User: Here is the target, an S100 protein from Acanthomorph fish: MTELEKCMESLISTFHRYAEAGGDGNTLSKKELKKLLENELPSFLKAQNNPKLVDWMMKDLDLNKDDKLDFEEFLPLIVGLSLACEKCYVRTQKKGKK

And the starting nanobody: QVKLQESGGGLVQPGGSLRLSCASSVPISDFYLMGWYRQAPGKQRELVAGILLLGKTRYADSVKGRFTISRDDAKNTVFLQMNSLTTEDTAVYYCNARGFDGLLYVQYWGQGTQVTVSS

The two are predicted to dock like this:
């Protein structure tokens, strides 16, 4: 299994591990999303300094009714964060060091 | 600076159609979620339609089947096709984009475009 295949597997398994811990295994509740972010993306949460952030993201991503996110609703968040981080990485490389 | 500019609003008769556009000053692939919200006088701003970066869409129940959100990444534009309009659809319509600046969650709003449905 290649490095990229391992990354994809880890992302998928991480989502489902948190979805299974409190529910049906295929969707994240707000509580499960909060736990996932706290444990797996702690630097992201620290940067926000906003106790209502998870509530806002849940409303954003759960574009409706069931207060749950499937993987297709979760993945755009990861892509968005990855793109923002990549832009920071590129900008830092252009300035040489820092 | 990220700028969102709405267009396509106006006056229309009940049963008519309008197409709203939201042009972005940056690639819309930079945002994980874009959407349309509306606010009628004296009411809270409410979600009308949203589109995720990977194309999944959601609609408010009041517009489902009548409105269609779509995106054109080549034009950096999100659209709202509004059909079978009623007076209840009269509002200022706002484009919204959600993304990140580094690790910071950020939102961007357009200035709004008025949609008026009246006889």
């Amino acid at each position: 299994m290649t490095e990229l295949e391992k990354c994809m597997e880890s992302l998928i398994s991480t989502f489902h591990r948190y979805a299974e811990a409190g529910g049906d295994g295929n969707t994240l509740s707000k509580k499960e999303l909060k736990k996932l972010l706290e444990n797996e993306l702690p630097s992201f949460l620290k940067a926000q300094n906003n106790p209502k952030l998870v509530d806002w993201m849940m409303k954003d991503l759960d574009l409706n009714k069931d207060d749950k996110l499937d993987f297709e609703e979760f993945l755009p968040l990861i892509v968005g964060l990855s793109l923002a981080c990549e832009k920071c990485y590129v900008r830092t490389q252009k300035k040489g060091k820092k | 600076q990220v700028k969102l500019q709405e267009s396509g609003g106006g006056l229309v008769q009940p049963g008519g159609s309008l197409r709203l556009s939201c042009a972005s000053s940056v690639p819309i692939s930079d945002f994980y979620l874009m959407g349309w919200y509306r606010q009628a006088p004296g009411k809270q701003r409410e979600l009308v339609a949203g589109i995720l970066l990977l194309g999944k869409t959601r609609y408010a129940d009041s517009v489902k089947g009548r409105f269609t959100i779509s995106r054109d990444d080549a034009k950096n534009t999100v659209f709202l096709q509004m059909n079978s309009l009623t007076t209840e659809d009269t509002a200022v319509y706002y484009c919204n984009a959600r993304g990140f600046d580094g690790l910071l969650y950020v939102q961007y709003w357009g200035q709004g475009t008025q949609v008026t449905v009246s006889s």

Where is the site?

Advisor: It spans the target's helical residues from S43 to L61, the loop from L63 to D70, and helical residues from E72 to C88. Numbering is sequential along each chain, with no antibody scheme. All structures and outcomes here are computed predictions, judged at the interface, rather than measurements. The starting nanobody, our first reference, has no reliable placement on the target.

User: What does D30→Y in CDR1 do, given that D30 has no dependable contacts to go by?

Advisor: The candidate ranks lower. Its placement is also uncertain, so contacts offer no explanation.

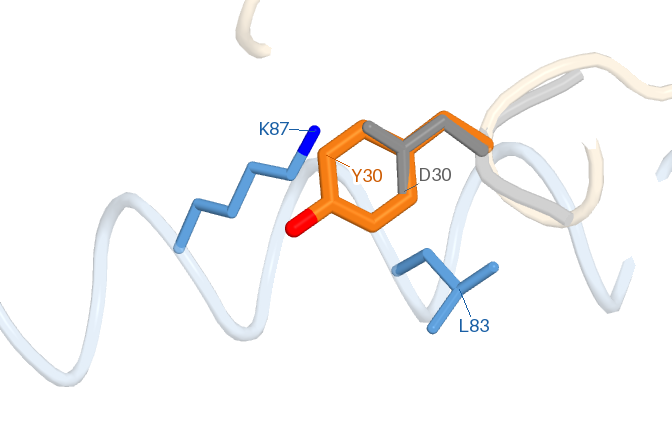
D30→Y near target L83 and K87, with the old side chain gray, the new one orange and target residues blue. In every panel, a dashed line is a polar contact in that particular model; the text goes by what most predictions agree on, which may be fewer bonds.

User: And R98→K in CDR3, where the arginine's contacts are equally unknown?

Advisor: This ranks higher and becomes the reference. A credible pose appears, with K98 forming a salt bridge to target D60. Both residues are positive, so lysine's smaller head may simply fit better.

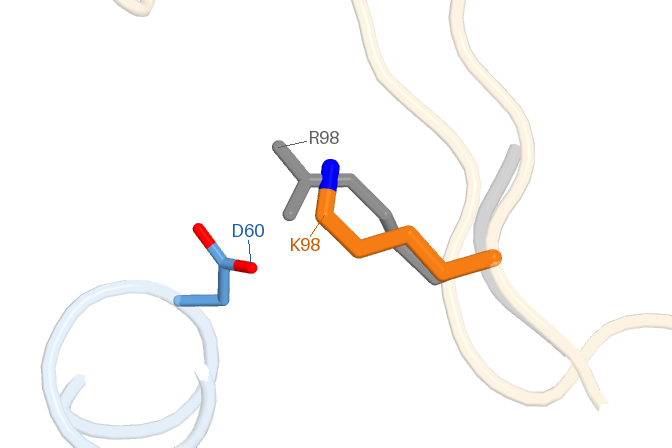
R98→K beside target D60.

User: Y32 in CDR1 rests against target L61, P76 and L77. What about Y32→F?

Advisor: It ranks lower. Phenylalanine keeps L61 and P76 but loses L77, suggesting that the hydroxyl helps seat the ring.

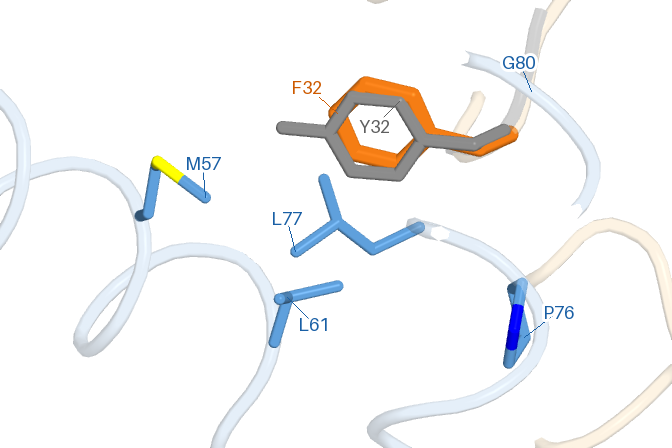
Y32→F with target M57, L61, P76, L77 and G80.

User: G102 in CDR3 grazes target L81, A84, C85 and C88. How does G102→L fare?

Advisor: Lower than the reference, with no trustworthy pose. Leucine may crowd that helix, or the loop may need glycine's flexibility.

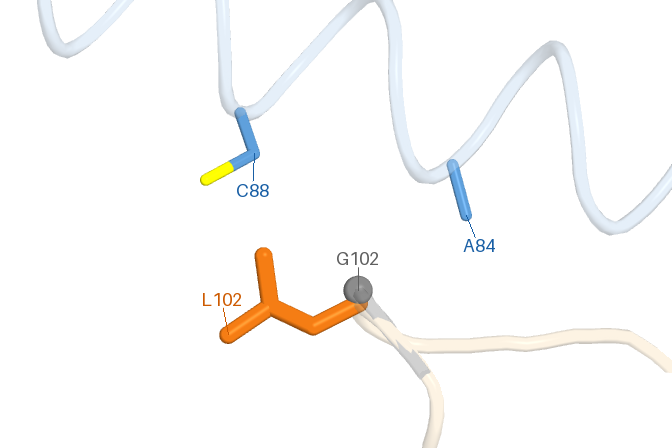
G102→L near target A84 and C88.

User: F100 in CDR3 nestles among target F44, L77, G80 and L81. What happens with F100→M?

Advisor: The ranking drops sharply, and the pose becomes uncertain. Flexible methionine probably fills this hydrophobic pocket less well than a flat, rigid ring.

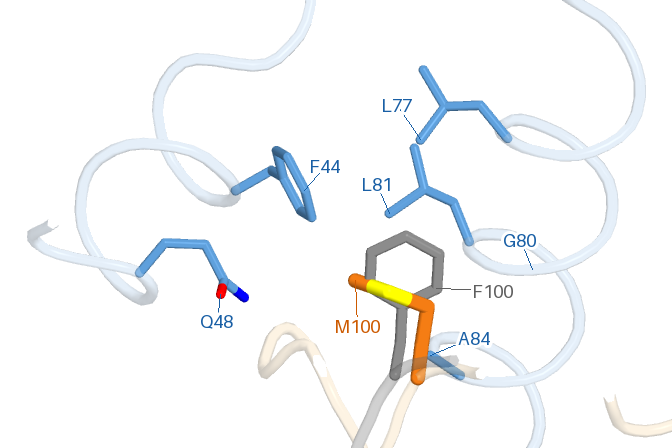
F100→M with target F44, Q48, L77, G80, L81 and A84.

User: The binder's L53, in CDR2, leans on target V79. And L53→F?

Advisor: That candidate ranks far lower and lacks a convincing placement. The ring may be too bulky for the space beside V79.

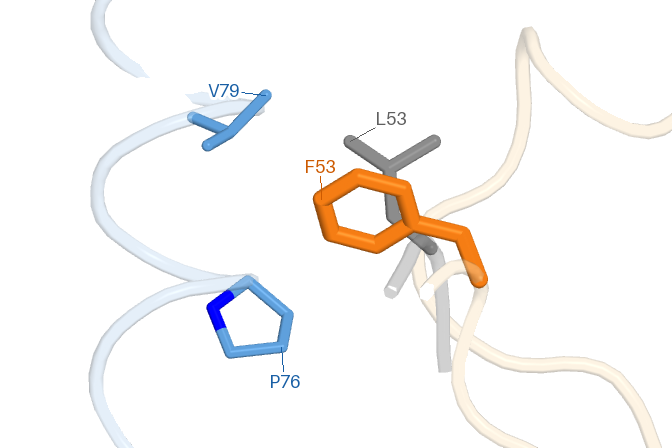
Binder L53→F near target P76 and V79.

User: Its neighbor L52 touches target E73 and P76. What does L52→I do?

Advisor: It ranks lower, without a reliable pose. Isoleucine is the same size but branches nearer the backbone, so shape likely matters.

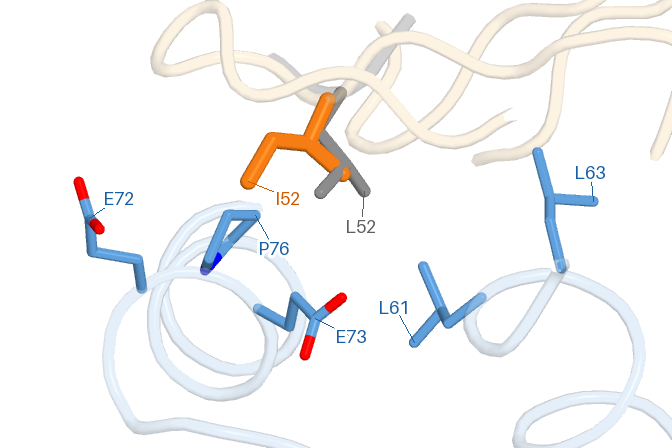
L52→I with target L61, L63, E72, E73 and P76.

User: Y105 in CDR3 contacts the target's L53 and makes a backbone hydrogen bond with its Q48. How about Y105→N?

Advisor: The result is a far lower ranking. No dependable pose remains, perhaps because asparagine is too short to reach across to the target's L53.

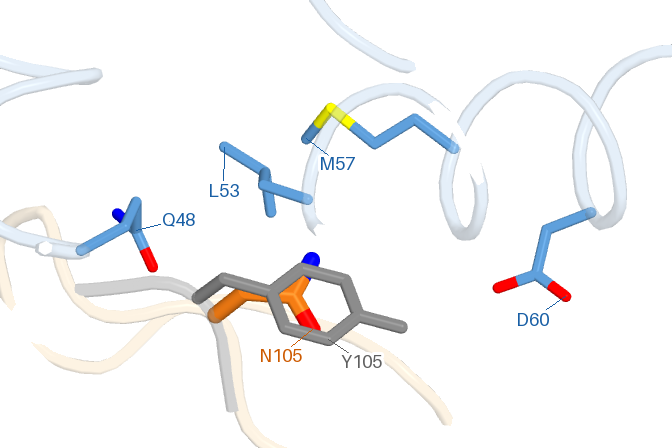
Y105→N with target Q48, L53, M57 and D60.

User: L33 in CDR1 lies against target D60. What about L33→R?

Advisor: It ranks far lower, and the placement is in doubt. Although a nearby acid could attract arginine, this position may lack room for a long, charged side chain.

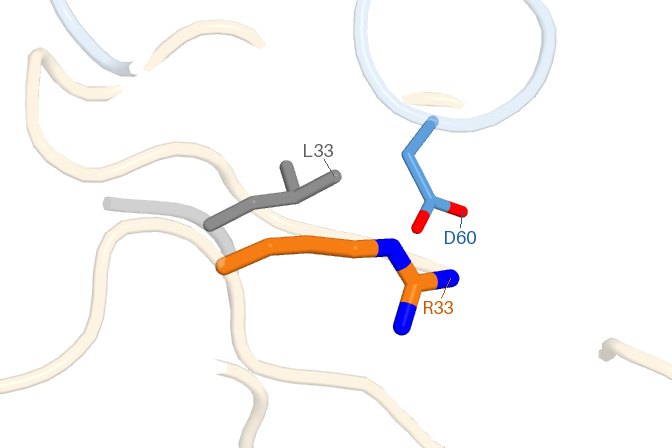
L33→R beside target D60.

User: What does Y105→R do, replacing the tyrosine that meets target Q48 and L53?

Advisor: This one ranks higher, so it carries forward as the reference. Arginine keeps both contacts, adds target W56 and forms a salt bridge with D60. Its long stem plausibly supplies the packing asparagine could not, while its tip pairs with the acid.

Other binder residues adjust. K98 loses its own salt bridge to D60, and Y32 trades target L61 and L77 for M57 and D60, hydrogen bonding to the latter.

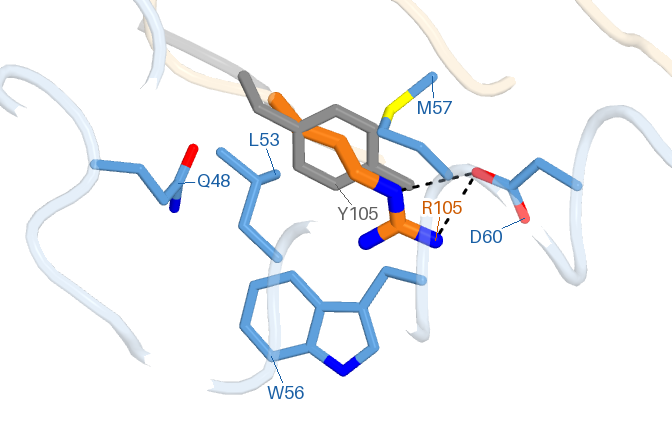
Y105→R with target Q48, L53, W56, M57 and D60.

User: F100 now touches target M57 as well as F44, L77, G80 and L81. How does F100→M do in this reference?

Advisor: Again it falls far below the reference, with no credible pose. The apparent preference for the ring holds in both backgrounds.

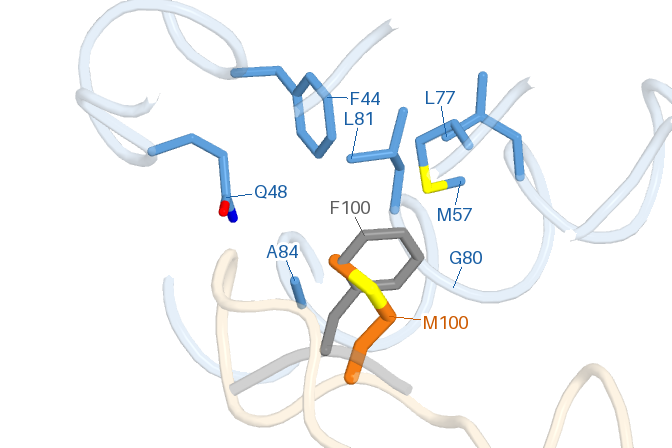
F100→M with target F44, Q48, M57, L77, G80, L81 and A84.

User: R58 in CDR2 presses against target L63 and K65, close to the lysine's positive charge. And R58→G?

Advisor: The candidate ranks far higher and is the new reference. Glycine only brushes L63, while binder L33 gains contact with that residue. Removing the repulsion from K65 is a likely cause, though shedding bulk may also help.

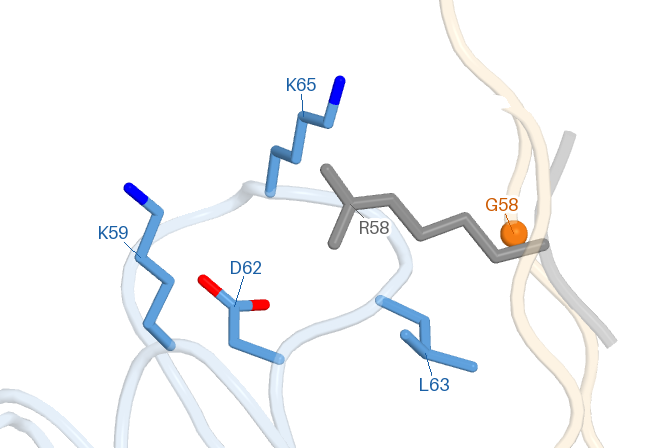
R58→G with target K59, D62, L63 and K65.

User: S29 in CDR1 just skims target L83. What happens with S29→M?

Advisor: The ranking is essentially unchanged, and the reference stays. Methionine makes the same faint contact, suggesting a peripheral position.

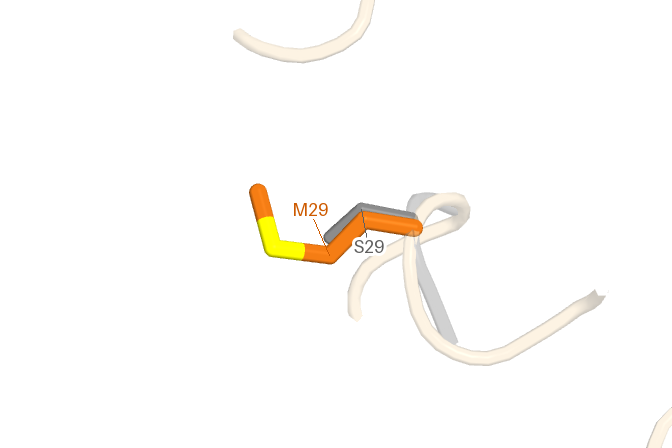
S29→M, with no target residue close enough to be drawn.

User: K56 in CDR2 forms salt bridges with target D70 and E73 and lies along E73. What about K56→G?

Advisor: That mutation ranks lower. Glycine loses both bridges and only grazes target L63. Positive charge seems useful here, facing acids, whereas at binder position 58 it faced a lysine.

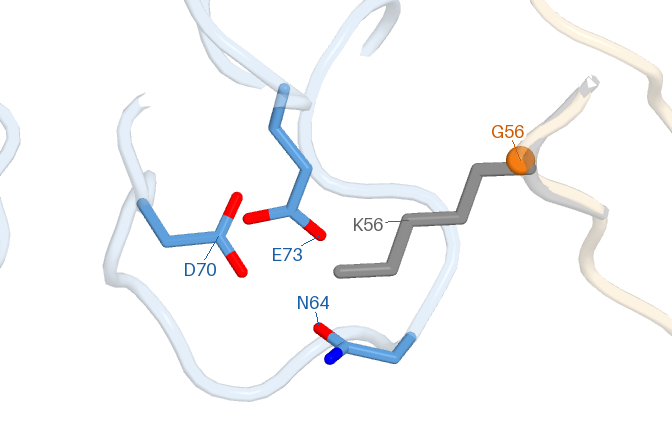
K56→G with target N64, D70 and E73.

User: L104 in CDR3 sits against target Q48. How does L104→F fare?

Advisor: It comes out about level, so leucine stays. Phenylalanine meets the same Q48, and its extra bulk apparently finds nothing more to grip.

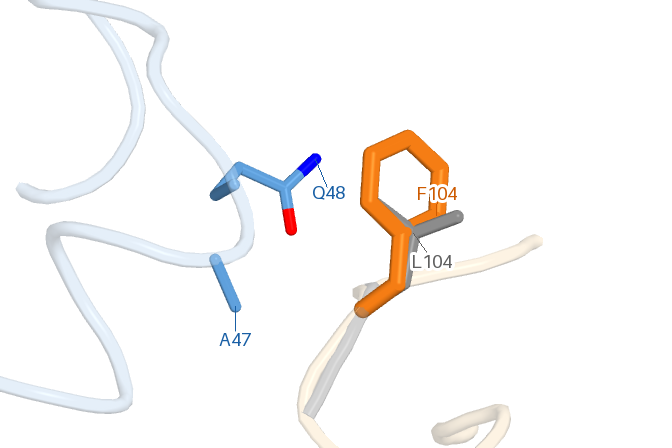
L104→F near target A47 and Q48.

User: And F100→V, in the pocket of target F44, M57, L77, G80 and L81?

Advisor: It ranks far lower. Valine keeps G80 and L81 and picks up A84, but loses F44, M57 and L77. Binder L103 also leaves F44, while L104 gains A47. Valine seems too short to span the pocket.

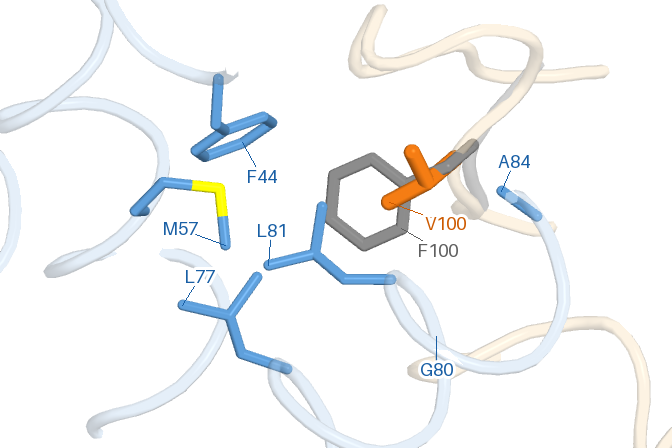
F100→V with target F44, M57, L77, G80, L81 and A84.

User: L103 in CDR3 covers target S43, F44 and A47. What does L103→V do?

Advisor: The candidate lands far below the reference. Valine retains F44 and A47 and gains a backbone hydrogen bond with Q48, but loses S43. Shorter reach may cost packing, though these modest changes do not fully explain the drop.

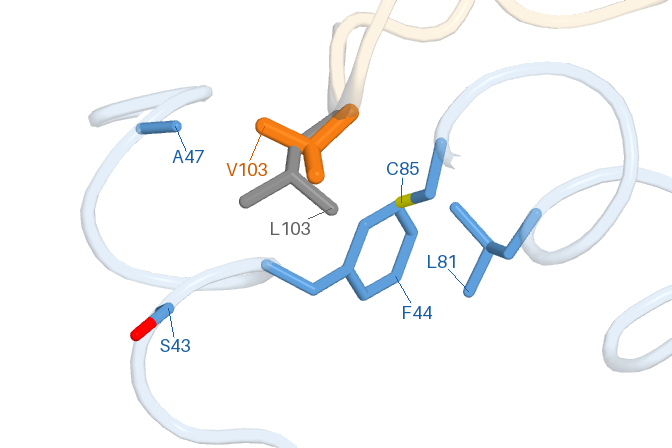
L103→V with target S43, F44, A47, L81 and C85.

User: Which design is best overall?

Advisor: The one carrying R98→K, Y105→R and R58→G. It ranks far higher than the start, with a confidently predicted interface: QVKLQESGGGLVQPGGSLRLSCASSVPISDFYLMGWYRQAPGKQRELVAGILLLGKTGYADSVKGRFTISRDDAKNTVFLQMNSLTTEDTAVYYCNAKGFDGLLRVQYWGQGTQVTVSS

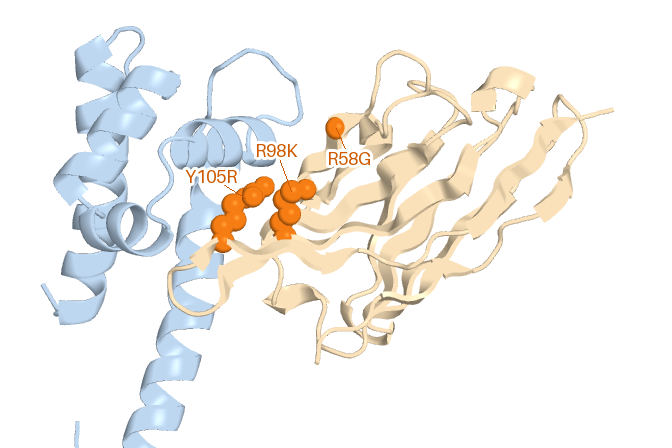
The final complex, with the target pale blue, the binder pale orange and side chains that differ from the start as orange spheres.

User: What does this target want from a binder?

Advisor: The predictions favor a closely fitted hydrophobic center. On the binder, that means an aromatic F100 in the pocket of target F44, M57, L77, G80 and L81, with leucine at 103 and glycine at 102. Binder L52, L53 and L54 cover the target's surface around P76 and V79, while Y32 and L33 lie by its D60.

Around that center they favor matched charges: binder R105 and K98 near target D60, K56 facing D70 and E73, and D30 paired with K87. At binder position 58, beside target K65, glycine is preferred to arginine. Positions 29 and 104 tolerate the larger residues tried.

They disfavor replacing the ring at 100, shortening 103 or 105, adding bulk at 53 or 102, and putting arginine at 33. Even subtle mutations such as Y32→F and L52→I rank lower, so this site appears to demand the right shape as well as the right chemistry.